The target was a DUF2190 domain-containing protein from Synergistota.

Target sequence: MSRQAMPVQAGRVINYLNPSDAAADIKVGDVVGLVSMCGISETNISKGATGAVVLEGVWEVKAVTNAAFAVGDVVYWNAENGYVTKTPTNNVFFGIVIEAKGTTAAKAKVMLGRVALITVNVTEAVDATQILEHTHDDTTGAVTLDVAATEWEVLPVPTAG

Starting binder sequence: GIITYPTLVTSLNPDASIEQVRRAALEALQAEYPDSEIEEMEKLGENSEGYPVYFVRVRREDN

In silico complex, binder last:
Amino acid sequence: MSRQAMPVQAGRVINYLNPSDAAADIKVGDVVGLVSMCGISETNISKGATGAVVLEGVWEVKAVTNAAFAVGDVVYWNAENGYVTKTPTNNVFFGIVIEAKGTTAAKAKVMLGRVALITVNVTEAVDATQILEHTHDDTTGAVTLDVAATEWEVLPVPTAG
Amino acid sequence: GIITYPTLVTSLNPDASIEQVRRAALEALQAEYPDSEIEEMEKLGENSEGYPVYFVRVRREDN
């Protein structure tokens, strides 16, 4: 009877309360820091009001112009300056870069939120028959792939001769 | 219900074709969730270690 957690919604969008003592109203399209992640506001949200904040998707956002981003880099939102950066200190986790950005480019394409990560290792001997196993690490998003047990057993299979 | 979600797939073999990477990724996904399908797949480029990275949108049942 006593569930510790009750379902509310799917979680792509939340109802966010902009505190009545917030420094500013939120404008549509603003990045909203949520302590351990960011969202994007879908509407204007006056101080003291509640509005929709999106927690997923690919977004083009302002980025630092003194560092290049590679695909897969983690970026963090700097609310003071209004851009994403690879520096985590004093910034809020934003997401994962999905398109390389040159050093001086002022915008980045970033997949908002935590993203599942899978690593595969395709070998010539395996590309037709091997079955890869994987382990998903939710804290880092890493996936470890290994050679399937079936493949190992086939390699040492003795002939009847 | 049906869920879809983005996944990034890194290939440790830079010479593997997108079709080889797709098959390996799908096999890994189906090992955990047998009804997984890949709706979209696109090479994004290489990460800082030089390995190719692919965007993959996964669809599966959330039971």

All structures and effects described here were predicted by computation, and none was tested experimentally.

The first candidate, V21G, was predicted to impair binding severely. Val21, in the binder's first helix, had only grazed target Val120 and Val122, yet the glycine variant could not be placed confidently. Glycine may have weakened the helix or its packing within the binder.

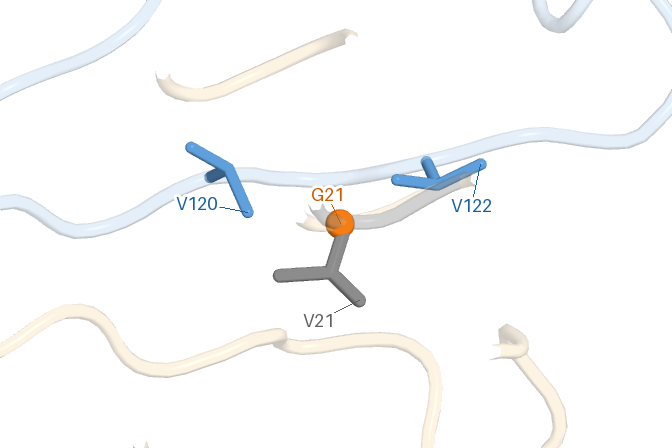
V21G overlaid on the parent pose near target Val120 and Val122, with the old side chain gray, the new residue orange and target residues blue. The close-ups each come from a single predicted structure, whose polar contacts are dashed; the text goes by what most predictions agree on, which may be fewer bonds.

T10M came out behind in the prediction. Thr10, in the binder's first strand, had formed backbone hydrogen bonds with target Ile118 and Val120. Methionine could in principle make the same bonds, but no reliable pose emerged to explain the decline.

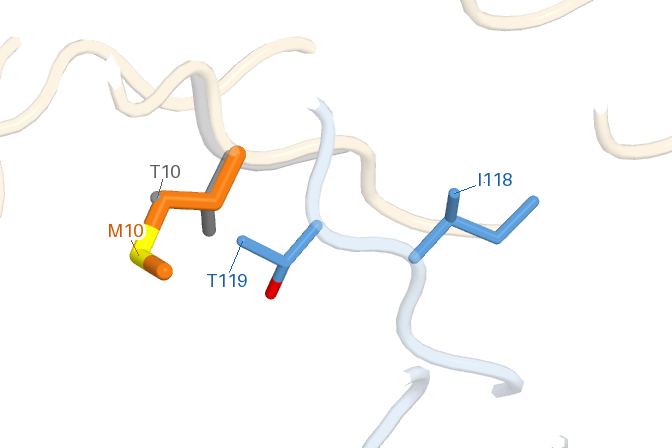
T10M overlaid on the parent pose beside target Ile118 and Thr119.

In the second strand, L44I was predicted to be damaging. Binder Leu44 had rested against target Val71 and Ile98, whereas the variant's placement was uncertain. Isoleucine is equally large but branches nearer the backbone, suggesting that shape mattered at this hydrophobic patch.

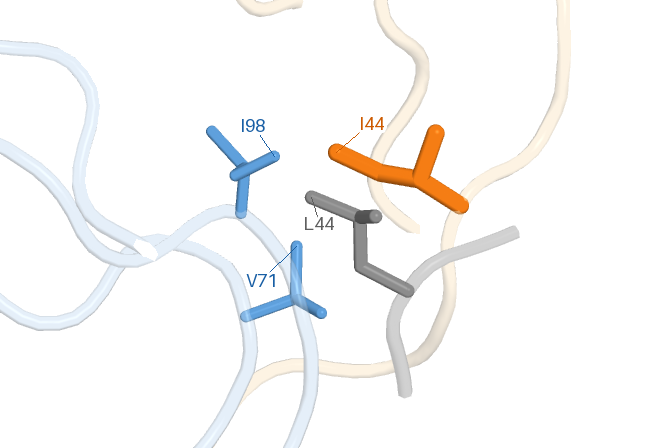
L44I with target Val71 and Ile98.

L8V fell far behind in the prediction. Leu8, in the binder's first strand, had packed against target Ile96 and Leu117 while its backbone paired with Ala116 and Ile118. Valine gave no dependable pose, perhaps because it was too short to reach that nonpolar surface.

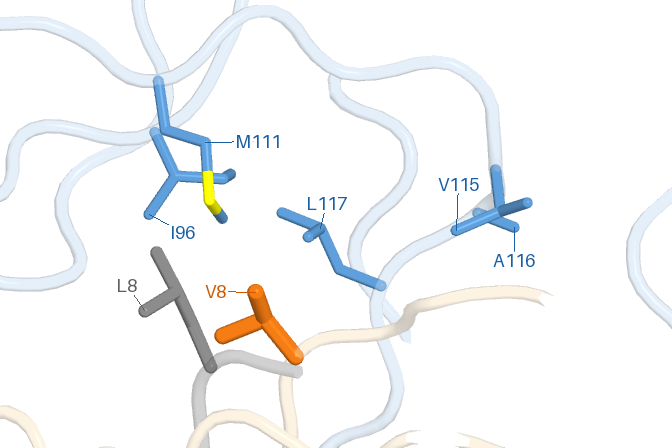
L8V among target Ile96, Met111, Val115, Ala116 and Leu117.

T10V was predicted to impair binding. The backbone pairing with target Ile118 and Val120 was no longer modelled with confidence. Valine resembles threonine in shape and suits strands, so those properties alone seemed insufficient here.

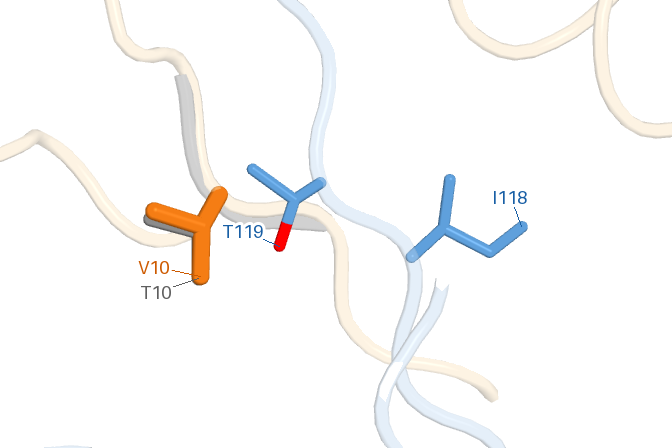
T10V superimposed on the parent pose near target Ile118 and Thr119.

The prediction placed V21I behind the parent sequence. Valine's marginal contact with target Val120 and Val122 gave way to an uncertain arrangement. Since both glycine and isoleucine had fared worse, this helix position probably needed a side chain close to valine in size.

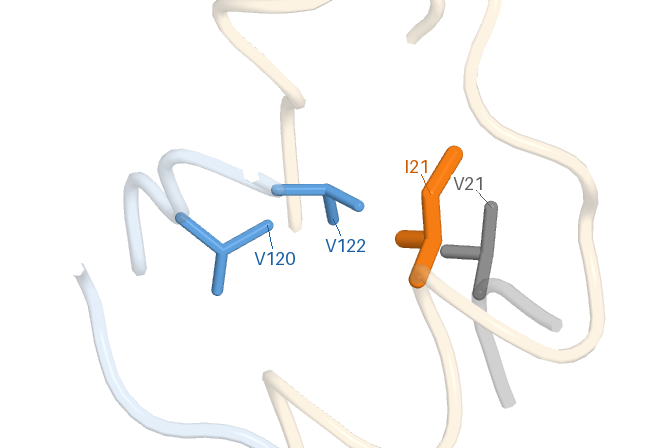
V21I with target Val120 and Val122.

L8Y was predicted to be highly damaging. Where leucine had met target Ile96 and Leu117, tyrosine introduced a rigid ring and a polar hydroxyl, and no convincing complex formed. The site appeared to need a particular fit that extra bulk could not supply.

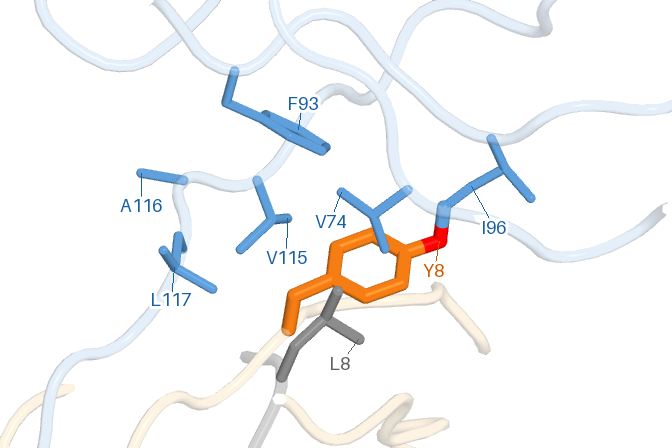
L8Y among target Val74, Phe93, Ile96, Val115 and Leu117.

E46P was predicted to improve binding, and this candidate became the parent sequence. Both glutamate and proline at this second-strand position merely brushed target Ala70 and Val71, so contacts did not explain the gain. Proline may have restrained the binder's backbone in a useful conformation.

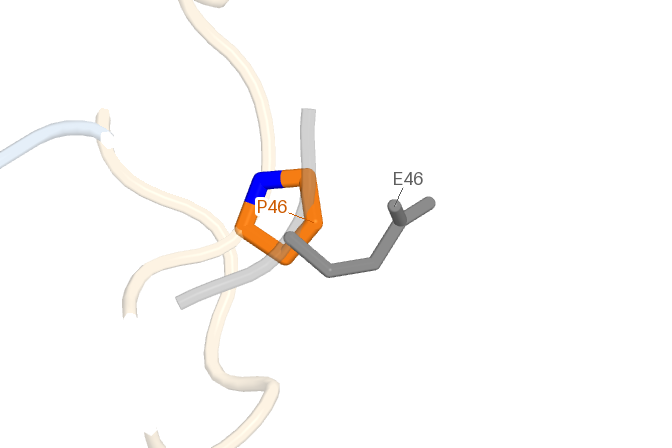
E46P, with no target residue close enough to be drawn.

T10K came out ahead in the prediction and was carried forward. Binder Lys10 kept the backbone bonds to target Ile118 and Val120 and added packing against Thr119. Meanwhile, binder Thr7 lost its packing with target Ala116, and binder Leu8 with target Ile96 and Leu117. Because the similarly long methionine had fared poorly, lysine's charged tip may have mattered alongside its reach, although no salt bridge was identified.

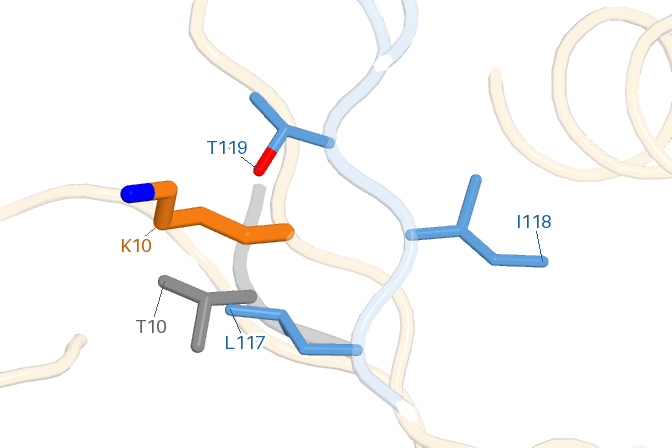
T10K beside target Leu117, Ile118 and Thr119.

The loop substitution S48Y was predicted to impair binding sharply. Binder Ser48 had lain at the fringe of target Ala70, Val71 and Asp73, and the variant had no trustworthy placement. An aromatic ring may have crowded this edge or distorted the loop.

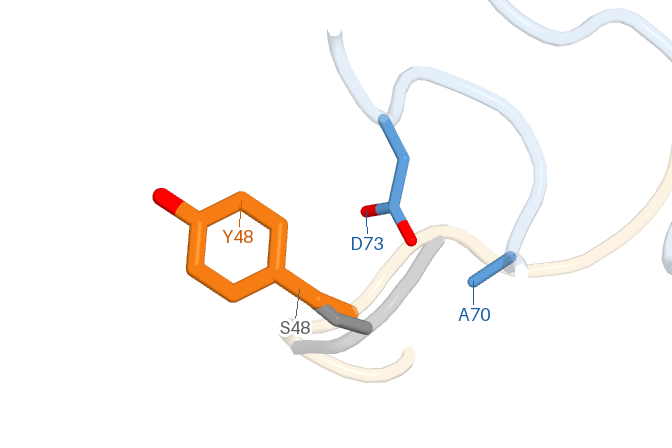
S48Y overlaid on the parent pose near target Ala70 and Asp73.

R23L was predicted to be tolerated, with no clear gain, and was not retained. Arg23, in the binder's first helix, had scarcely reached target Leu145, whereas leucine packed against it. Pairing two nonpolar side chains was apparently not enough to make a difference.

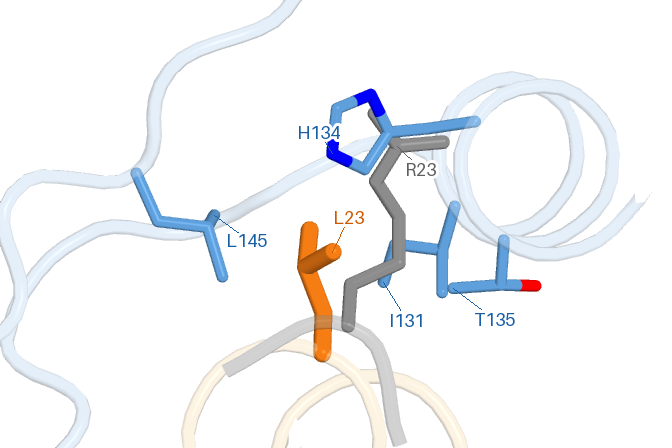
R23L with target Ile131, His134, Thr135 and Leu145.

A large predicted loss followed K10D. Lysine's packing against target Thr119 and backbone bonds to Ile118 and Val120 gave way to an unresolved pose. Aspartate is short, negatively charged and poorly suited to strands, and any of these traits could have disturbed the pairing.

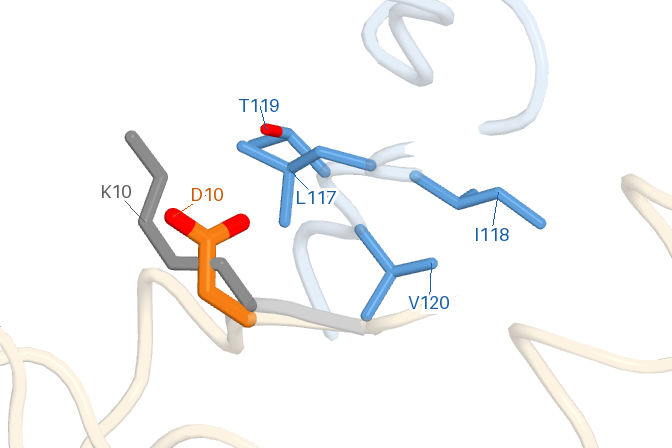
K10D laid onto the parent pose beside target Leu117, Ile118, Thr119 and Val120.

A24L came out far behind in the prediction. Ala24, in the binder's first helix, had sat against target Val120; leucine reached both Val120 and Val122, but the binder's pose shifted. The small methyl group had probably allowed a close approach that leucine obstructed.

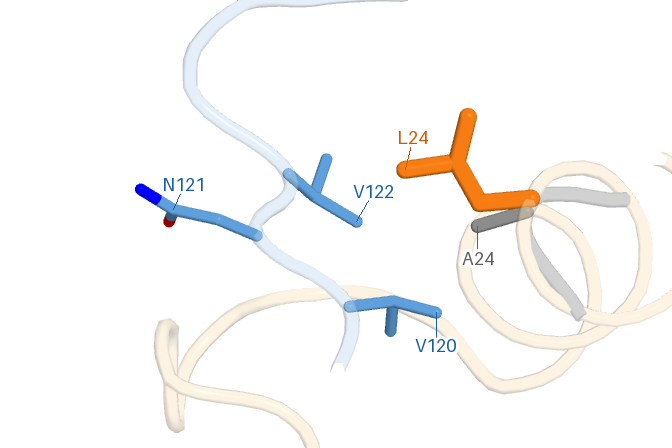
A24L near target Val120, Asn121 and Val122, with the parent binder laid onto the new pose.

L8M was predicted to be strongly damaging. In the parent sequence, Leu8 now lay against target Met111 and Val115. Methionine preserved the backbone bonds and the contact with target Val115, but exchanged Met111 for Ile96. Together with the valine and tyrosine results, this suggested a need for leucine's combination of length and branching.

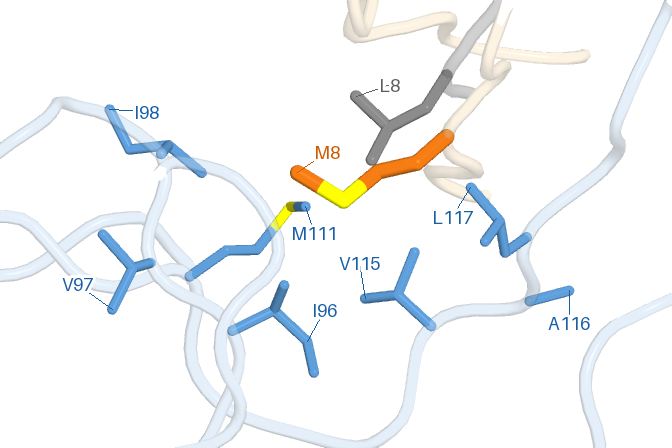
L8M among target Ile96, Ile98, Met111, Val115 and Leu117.

With Q20F, predicted binding deteriorated greatly. Gln20, in the binder's first helix, had packed against target Val122 and Ile131 and hydrogen-bonded to the backbone of target Glu124. A phenylalanine side chain cannot make that bond, which, along with its bulk, might explain why the variant could not be positioned reliably.

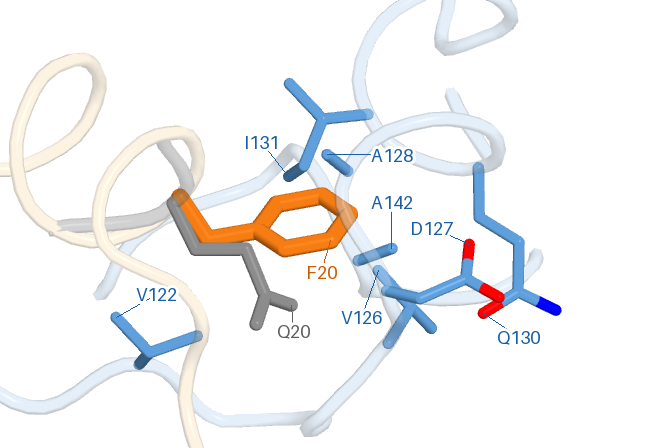
Q20F overlaid on the parent pose near target Val122, Val126, Asp127 and Ile131.

T7V was predicted to be advantageous and entered the parent sequence. Thr7, in the binder's first strand, had hydrogen-bonded to the backbone of target Ala116; valine packed against that residue instead. Elsewhere, binder Arg23 gained packing with target Leu145. Replacing a hydroxyl with a methyl plausibly suited the nonpolar target strand while preserving a branched, strand-favoring shape.

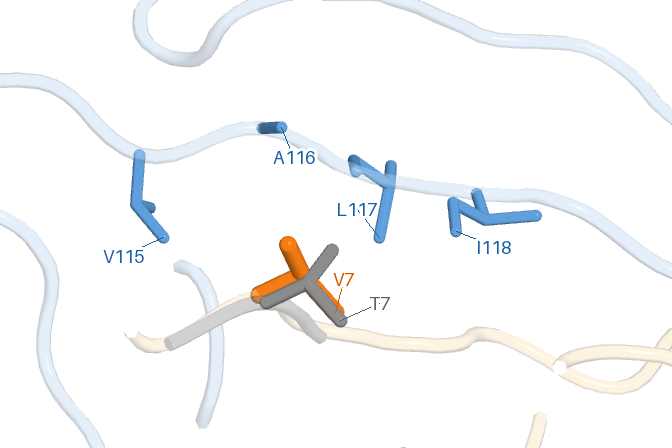
T7V beside target Val115, Ala116, Leu117 and Ile118.

A28V came out about level in the prediction and was not kept. Ala28, in the binder's first helix, had contacted target Thr150, and valine also reached Ile118 and Trp152. Binder Val7 gained packing with target Ile118 too. There seemed to be room here, but the added contacts brought no evident benefit.

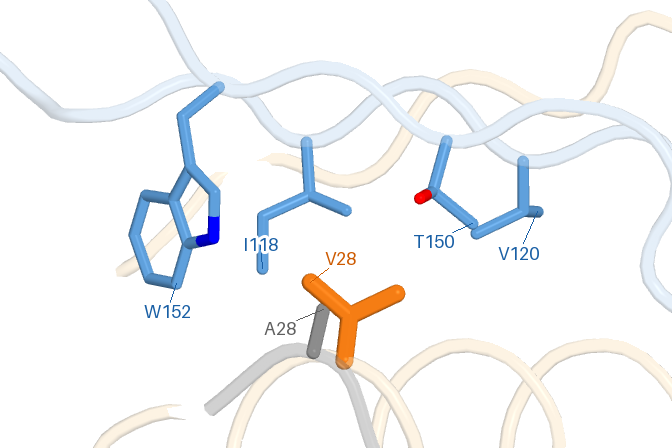
A28V with target Ile118, Val120, Thr150 and Trp152.

R23L, repeated on the parent sequence containing Val7, left predicted binding essentially unchanged and was not adopted. Binder Arg23 already lay against target Leu145, as did its replacement. Arginine's aliphatic stem presumably served about as well as leucine.

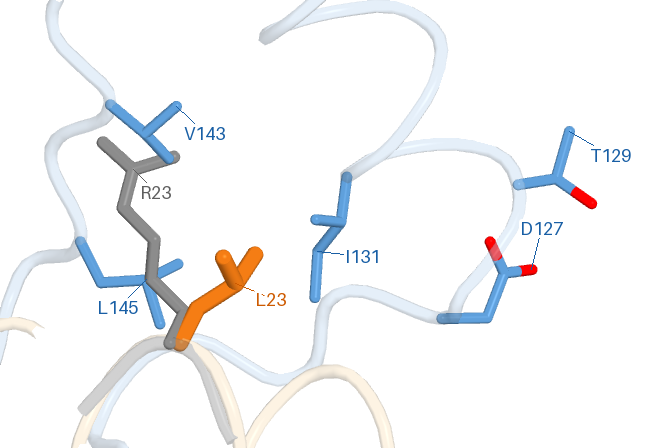
R23L with target Asp127, Thr129, Ile131, Val143 and Leu145.

The best design combined E46P, T10K and T7V. It came out far ahead of the starting binder in the prediction, and its interface was modelled with confidence.

Final binder sequence: GIITYPVLVKSLNPDASIEQVRRAALEALQAEYPDSEIEEMEKLGPNSEGYPVYFVRVRREDN

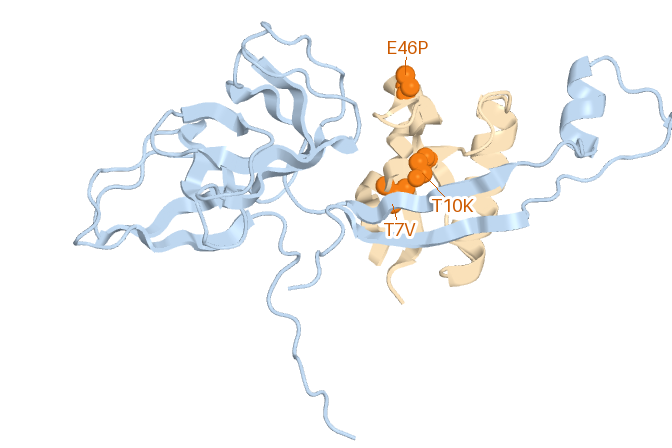
The final complex, with the target pale blue, the binder pale orange and the substituted side chains Val7, Lys10 and Pro46 as orange spheres.

Overall, the predictions favored a binder whose first strand and following loop paired with the target backbone at Ala116, Ile118 and Val120, through binder Leu8, Lys10 and Leu12. Among the side chains tried, they preferred nonpolar valine at position 7, leucine specifically at 8, and long, positively charged lysine at 10. In the binder's helix, they favored polar Gln20 beside target Val122, medium-sized Val21, and small Ala24 against target Val120 and Val147, while positions 23 and 28 tolerated the hydrophobic replacements tried. In the second strand, they favored Leu44 against target Val71 and Ile98, and proline at 46.

The changes to avoid, according to the predictions, were replacing binder Leu8 or Leu44 even with similar residues, resizing Val21, placing aspartate, methionine or valine at position 10, and introducing bulky side chains at 20, 24 or 48. Additional contacts alone did not reliably improve predicted binding.